Editing a nanobody against the epoxide hydrolase EphG

The target is EphG, a bacterial epoxide hydrolase. The site is a patch where helices, loops and strands meet, mixing charged side chains with exposed nonpolar ones, and the binder is a 122-residue nanobody.

Target sequence: MSADTPLAIAQSFLKAMEPLDYDTALKLVAPDCTYINPPPIGAVTGPAGIRAVLEPFFAPTLENEFRILRAAVSGDVVCLERLDRHKLADKWVELPVTGIFEIHDGLITYWRDYFDAATILNQWPRG

Starting nanobody: QVQLVESGGGSVQAGGSLRLSCAASGSNFVIYLTGWYRQAPGKQRELVAAIAYGGATEYADFVKGRFTISRDNAKNTVYLQMNSLKPEDTAVYYCKAKIGYRGSLDPPEHYWGQGTQVTVSS

Backbone model:
Amino acid sequence: MSADTPLAIAQSFLKAMEPLDYDTALKLVAPDCTYINPPPIGAVTGPAGIRAVLEPFFAPTLENEFRILRAAVSGDVVCLERLDRHKLADKWVELPVTGIFEIHDGLITYWRDYFDAATILNQWPRG
Amino acid sequence: QVQLVESGGGSVQAGGSLRLSCAASGSNFVIYLTGWYRQAPGKQRELVAAIAYGGATEYADFVKGRFTISRDNAKNTVYLQMNSLKPEDTAVYYCKAKIGYRGSLDPPEHYWGQGTQVTVSS
Repeated sequence: MSADTPLAIAQSFLKAMEPLDYDTALKLVAPDCTYINPPPIGAVTGPAGIRAVLEPFFAPTLENEFRILRAAVSGDVVCLERLDRHKLADKWVELPVTGIFEIHDGLITYWRDYFDAATILNQWPRG
Repeated sequence: QVQLVESGGGSVQAGGSLRLSCAASGSNFVIYLTGWYRQAPGKQRELVAAIAYGGATEYADFVKGRFTISRDNAKNTVYLQMNSLKPEDTAVYYCKAKIGYRGSLDPPEHYWGQGTQVTVSS
């Protein structure tokens, strides 16, 4: 088997996050990975940092669909334009997102998402 | 190939309890969402409760407070604890699961179990 490409690694990570399978998803993340969100969340480090952000946020979520609209790849850098969809009780919430990943040695070392925080927070139950 | 097997149905008097199980057998899969549905004679199949891999739940209005859905991801099994049963709960209960396979980028697919009969006598 050939090694997975940077694009394939990023896709596999997002795919594992669709059912909220943190154990599978976080095996693709480097210990020193920088994960950046818009304020107020900001930057966190590594699988533990990512889990600490995502688990509370997705607690009301039944499943996700991370719909990739466009992809661009330059060496180890992957840029994904997405429509992120989150299934809550009785509704889907949608958020346009553009994300940047860097992959080294088969692991994600950088993940930064750009999105309008008000769009998602206004639709999200407080939790 | 994944198979869903329901168990735990049976006959009980009104006010009684039953615990349904839906076990998924197969390899290398992840269950996105599992739901219990029921169909009484002459009626449409309707959602009873659903639970996500991550633990979030949804309940139909008619069963709120009486039924509890839970999961054991290590056993790929979802449970429906049914308390305070009423004759109106008499139906065949089906589990439905949305399932994907690890290492695959393909969309997840839906699977149904064979059904288990629940009968509540007055």

At the outset, the binder's CDR1 loop lies against target Glu18 and Pro19, CDR2 against Asp21 and Leu62, and CDR3 reaches Gln11, Lys15, Asp21, Thr24 and Glu63. Numbering runs sequentially along each chain, without an antibody scheme. Edited residues are always the binder's, and the residues they touch are the target's. All structures and effects come from comparing computed predictions, and none is measured.

The first step is Val30→Tyr in CDR1, where the valine rests on target Pro19. Predicted affinity falls, so the starting design stays. The variant has no reliable pose, perhaps because the ring is too large for the valine's space.

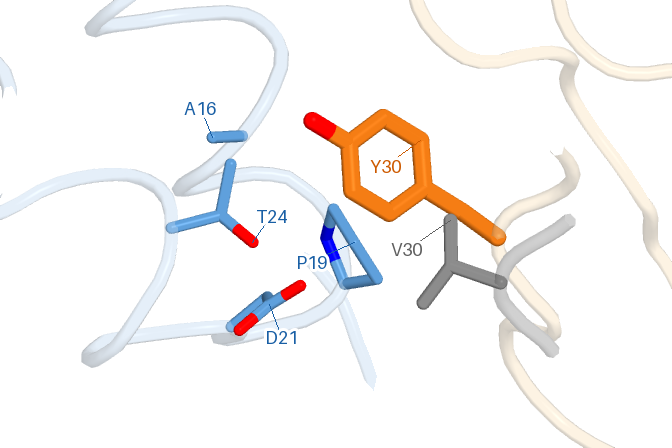
Val30→Tyr, with the old side chain gray, the new one orange, and target Ala16, Pro19, Asp21 and Thr24 blue. Here and below, any dashes link polar atoms that lie close in one sampled model; the text counts only contacts that most of the models share.

Next, Tyr53→Val in CDR2 comes with Lys98→His in CDR3. The tyrosine lies against Asp21, and the lysine packs against Glu63 and forms a salt bridge with it. Predicted affinity drops sharply, and neither edit is kept. The binder cannot be placed with confidence. A short, mostly neutral histidine would struggle to keep the bridge, but either edit could be responsible.

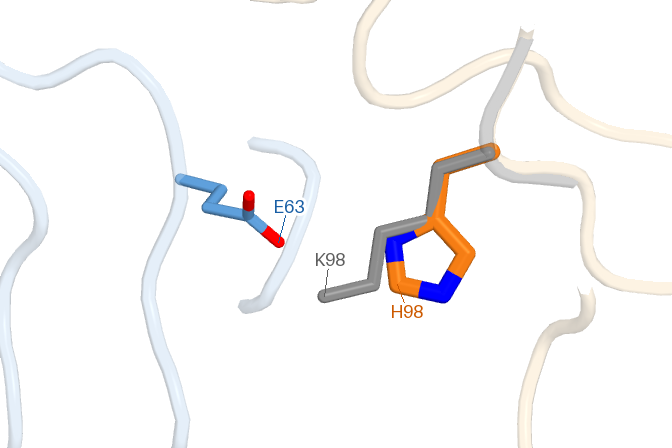
Lys98→His beside target Glu63, with the variant laid onto the earlier pose.

Ile31→His in CDR1 and Tyr101→Arg in CDR3 change two residues with no steady target contact. Predicted affinity rises, making this the best design so far. Neither new side chain holds a contact either. Elsewhere, binder Glu58 gains Leu62 and Leu105 trades Lys15 for Ser12, while Lys98 loses its packing against Glu63 and Asp106 its backbone hydrogen bond to Lys15. These mixed changes do not explain the gain.

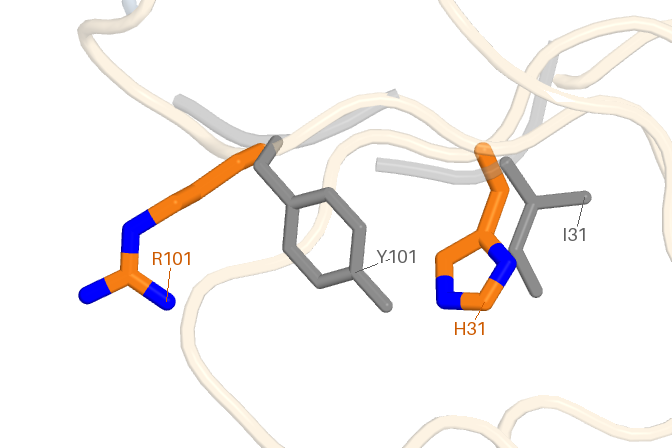
Ile31→His and Tyr101→Arg, with no target residue near enough to draw.

The following step pairs Tyr32→Phe in CDR1 with Arg102→Thr in CDR3. In this design the tyrosine touches Pro19, and the arginine has no steady partner. The result is a large fall in predicted affinity, and both edits are discarded. No dependable pose emerges, and the loss of the hydroxyl cannot be separated from the loss of the charge.

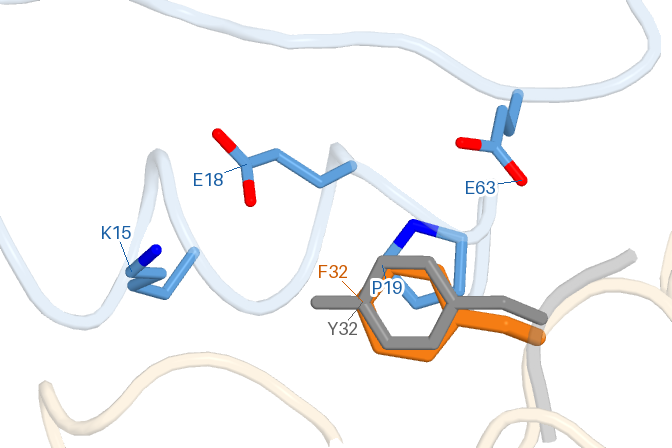
Tyr32→Phe among target Lys15, Glu18, Pro19 and Glu63.

Tyr53→Arg replaces a ring that by now only grazes Pro19. Predicted affinity goes up, and the edit is carried forward. The arginine packs against Pro19 and Asp21 and makes a salt bridge with the latter, so its long stem and positive tip probably suit a proline beside an acid. Binder Val30 also reaches Asp21, Leu105 and Asp106 recover Lys15, and Glu58 loses a contact with Ala89.

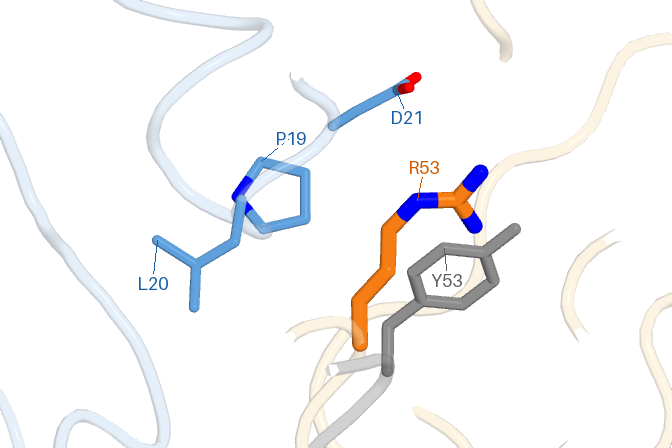
Tyr53→Arg beside target Pro19, Leu20 and Asp21.

Thr57→Phe in CDR2 arrives with Asp106→Gln in CDR3. The threonine brushes Leu62, and the aspartate has a backbone hydrogen bond to Lys15. Together they raise predicted affinity, and both join the best design so far. The new residues only skim those same partners, and binder Leu105 loses Lys15, so the contacts neither explain the rise nor single out an edit.

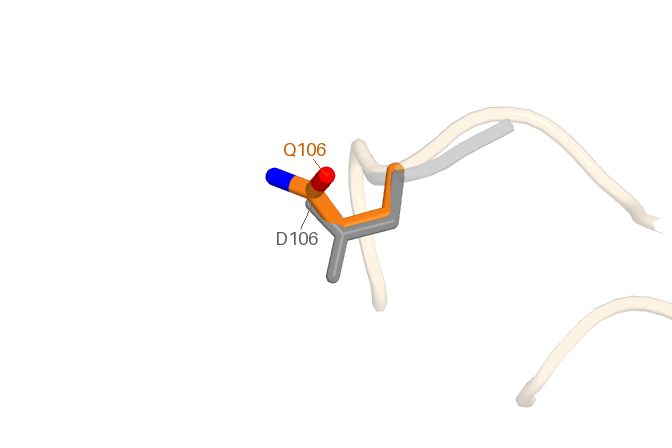
Asp106→Gln, with no target residue close enough to show.

In CDR1, Leu33→Pro alters a side chain that sits against Leu62 and Glu63. Predicted affinity falls steeply, so leucine stays. The variant's placement is uncertain. Proline offers less reach and restricts the backbone, and either could upset this contact.

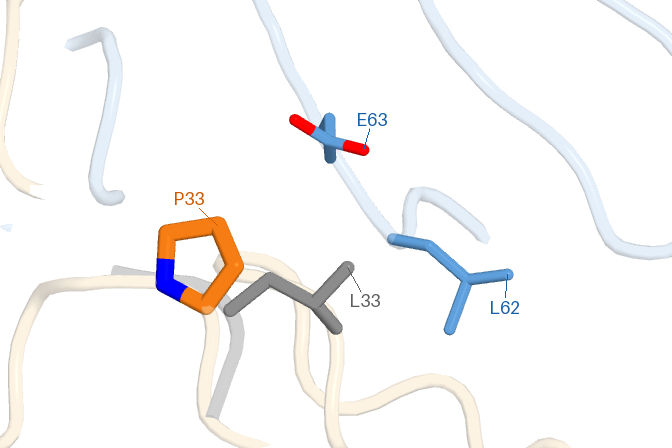
Leu33→Pro near target Leu62 and Glu63, overlaid on the earlier pose.

Arg53→Tyr restores the original residue where arginine touches Pro19 and bridges to Asp21. Predicted affinity is much lower, and arginine is retained. The tyrosine still meets Asp21, but without the salt bridge or the Pro19 packing. Binder Leu33 swaps Glu63 for Lys87, Arg102 stops packing against Thr24, and Tyr32 gains a hydrogen bond to Glu18. Both directions of this swap suggest that a positive charge suits the position.

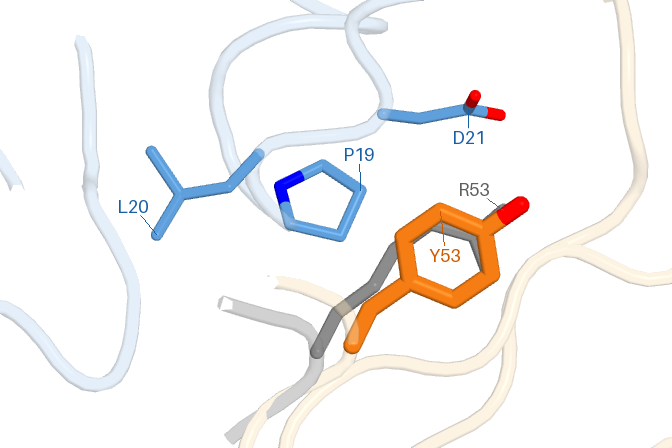
Arg53→Tyr beside target Pro19, Leu20 and Asp21.

Leu105→Gly removes the CDR3 side chain lying on Gln11 and Ser12. This brings a large drop in predicted affinity and is set aside. There is no convincing pose, plausibly because glycine leaves the target helix uncovered and makes the loop more flexible.

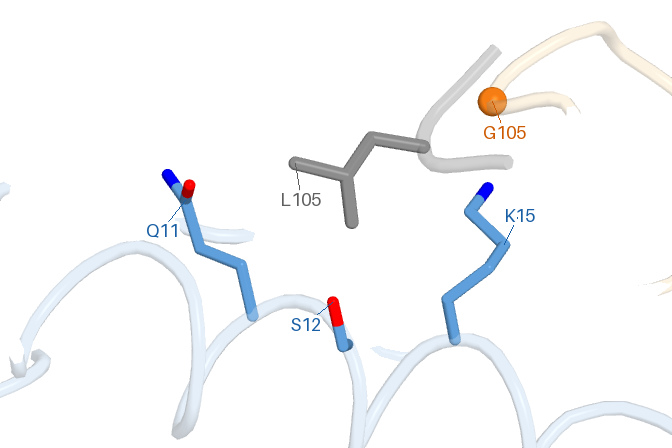
Leu105→Gly opposite target Gln11, Ser12 and Lys15.

Arg53→Phe and Ala56→Val both fall in CDR2, where the arginine engages Pro19 and Asp21 and the alanine touches Pro60. Predicted affinity falls a long way, and the pair is rejected. The binder finds no clear position. Phenylalanine cannot form the salt bridge and valine may crowd Pro60, though their shares are unknown.

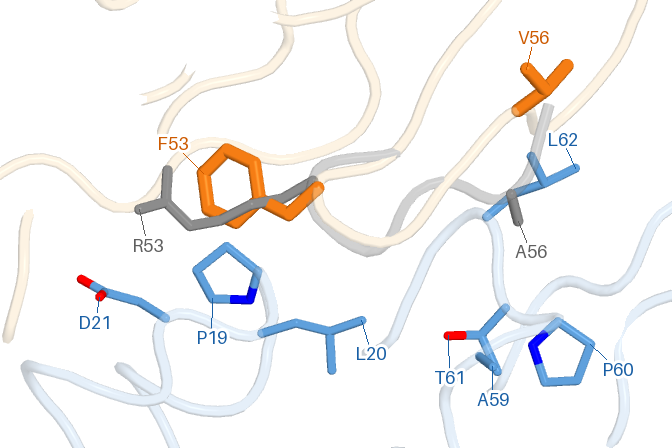
Arg53→Phe and Ala56→Val on the earlier pose, near target Pro19, Asp21, Pro60 and Leu62.

In CDR3, Arg102→Thr is combined with Ser104→Tyr. The arginine now forms a salt bridge with Asp21 and both packs against and hydrogen bonds to Thr24, while the serine just reaches Lys15. A heavy fall in predicted affinity follows, and neither edit stays. Thr102 only grazes Thr24, and Tyr104 makes little more of Lys15 than serine does. The lost arginine contacts are a likely cause, though not isolated here.

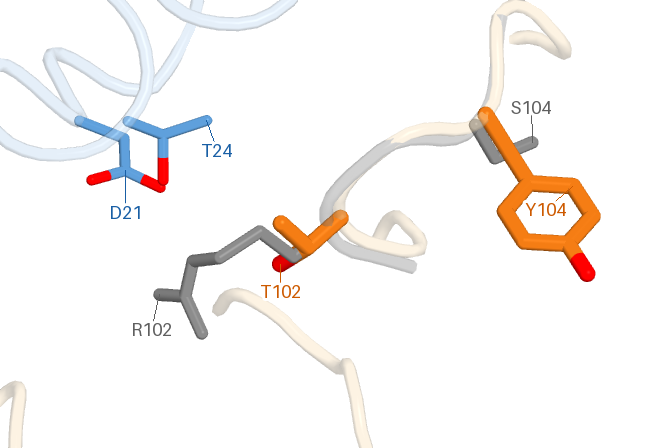
Arg102→Thr and Ser104→Tyr with target Asp21 and Thr24.

Tyr32→His and Arg102→Ser change the ring resting on Glu18 and Pro19 and the arginine holding Asp21 and Thr24. Predicted affinity drops markedly, leaving the best design so far unchanged. No trustworthy pose results. The smaller residues might weaken both contacts at once.

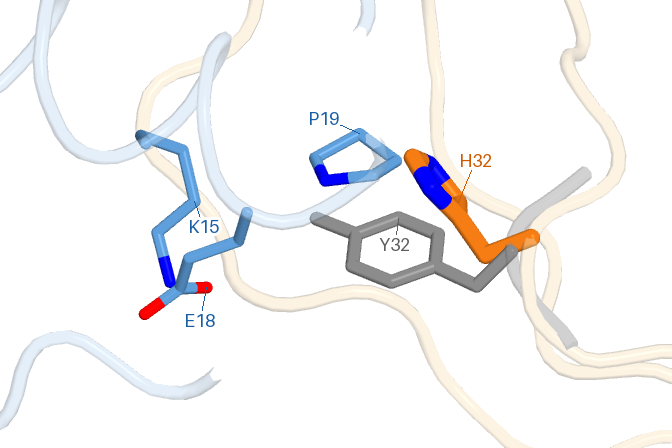
Tyr32→His on the earlier pose, beside target Lys15, Glu18 and Pro19.

Ala52→Met lengthens a CDR2 side chain that sits against Leu62. Predicted affinity plunges, and alanine remains. The complex cannot be modelled confidently, which may mean there is room here for little more than a methyl group.

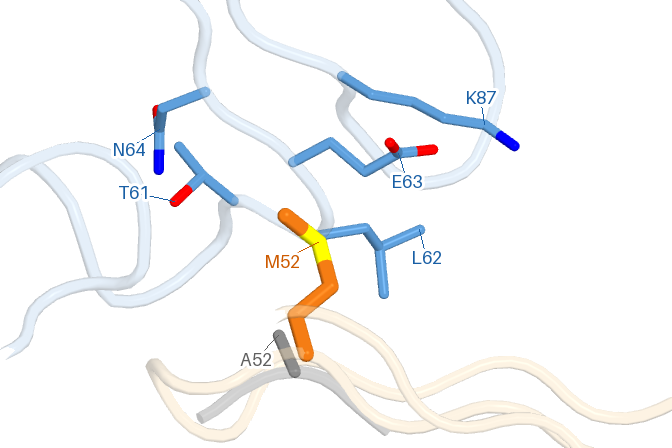
Ala52→Met on the earlier pose, near target Thr61, Leu62, Glu63 and Lys87.

Arg102→Leu changes the partner of Asp21 and Thr24 on its own. The fall in predicted affinity is large, so arginine is kept. Leucine packs against Ser12 and Thr24, and the pose shifts. Binder Val30 gains Lys15 and Ala16 and Tyr32 hydrogen bonds to Glu18, but Leu33 leaves Leu62 and Glu63, and Ala56 leaves Pro60. The arginine's polar contacts appear to help orient the whole nanobody.

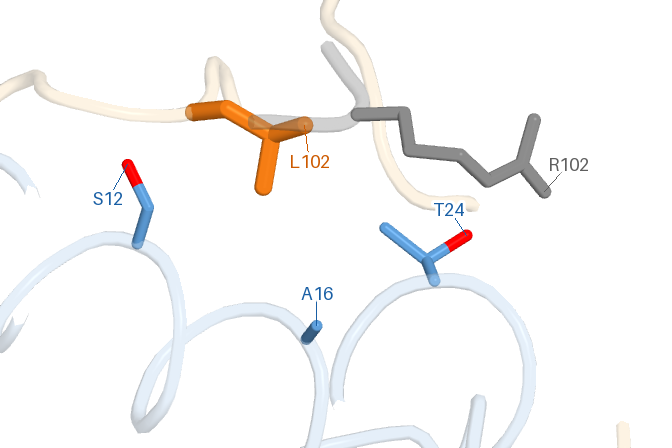
Arg102→Leu near target Ser12, Ala16 and Thr24, with the old binder laid onto the new pose.

Leu105→Arg puts a charge where leucine covers Gln11 and Ser12. Predicted affinity holds about level, and leucine stays. Arginine keeps both contacts and adds a hydrogen bond to Ser12, while binder Arg53 loses its packing against Asp21. Taken with the glycine result, this suggests that bulk matters more here than charge.

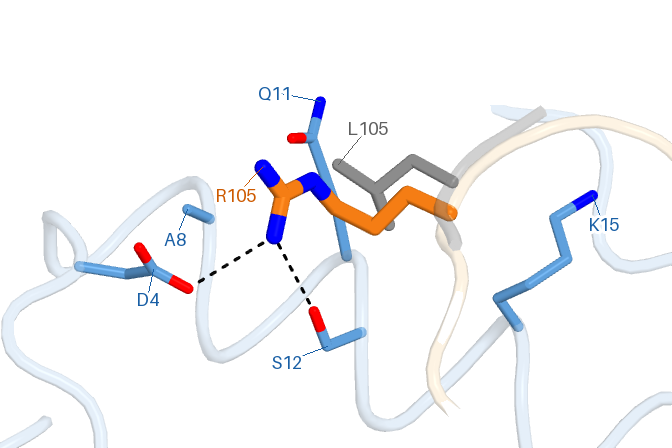
Leu105→Arg alongside target Ala8, Gln11, Ser12 and Lys15.

His31→Ile returns the starting residue to a spot where histidine only brushes Pro19. Predicted affinity rises sharply, and this becomes the best design so far. Isoleucine touches Pro19 just as lightly, and binder Arg102 and Leu105 lose packing against Thr24 and Ser12 respectively, so the contacts give no explanation. The result hints that the earlier paired gain came from Tyr101→Arg, although the surrounding sequence has since changed.

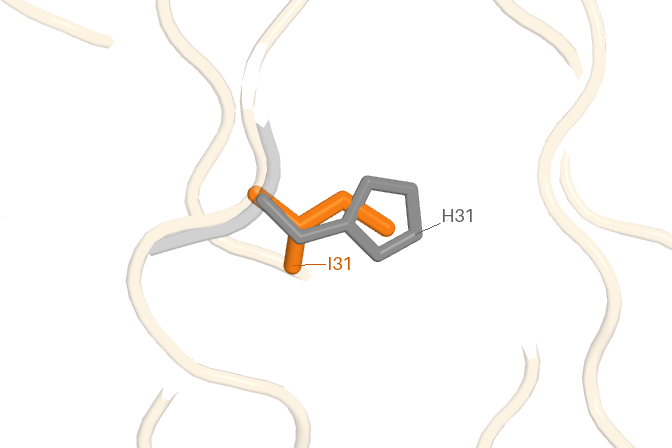
His31→Ile, with no target residue within drawing distance.

Ile31→Phe is then tried with Lys98→Asn. The isoleucine skims Pro19, and the lysine makes its salt bridge with Glu63. Predicted affinity falls far, and both edits are dropped. The pose is unresolved. Asparagine cannot supply the charge, but the larger ring could also disturb CDR1.

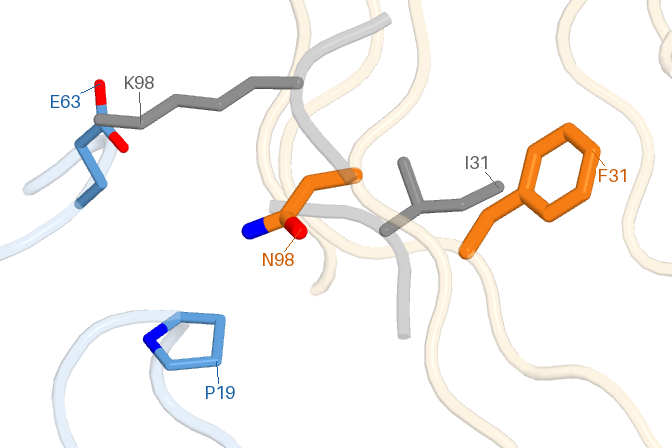
Lys98→Asn and Ile31→Phe with target Pro19 and Glu63.

The best design overall carries Tyr53→Arg, Thr57→Phe, Tyr101→Arg and Asp106→Gln. Its predicted affinity is far above that of the start, and its interface is modelled with confidence.

Final nanobody: QVQLVESGGGSVQAGGSLRLSCAASGSNFVIYLTGWYRQAPGKQRELVAAIARGGAFEYADFVKGRFTISRDNAKNTVYLQMNSLKPEDTAVYYCKAKIGRRGSLQPPEHYWGQGTQVTVSS

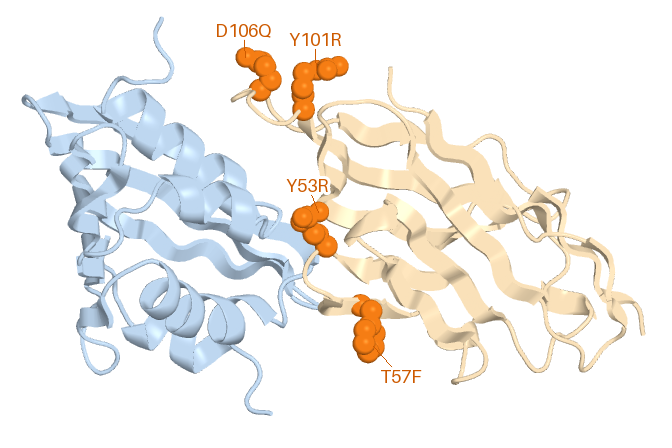
The final complex, with the target pale blue, the binder pale orange and side chains that differ from the start as orange spheres.

The predictions favor a binder that meets this site's acids with long, positive side chains. The clearest cases are binder Arg53 and Arg102, which both bridge to target Asp21 while touching Pro19 and Thr24 respectively. Binder Lys98 pairs with Glu63, though it is never edited alone.

Around those charges, the predictions favor closely fitted packing: binder Val30 and Tyr32 on target Pro19, and Leu33, Glu58 and the small Ala52 and Ala56 around Leu62. Position 105 needs a substantial side chain against the Gln11 helix, with leucine and arginine serving about equally. Isoleucine is preferred to histidine at 31, for reasons the contacts do not show. Binder Gln106 makes a backbone hydrogen bond to Lys15, but like Phe57 and Arg101 it has no separately established benefit. The changes to avoid are removing the charges facing Asp21 and probably Glu63, putting bulky residues at 30 or 52, and placing proline at 33 or glycine at 105.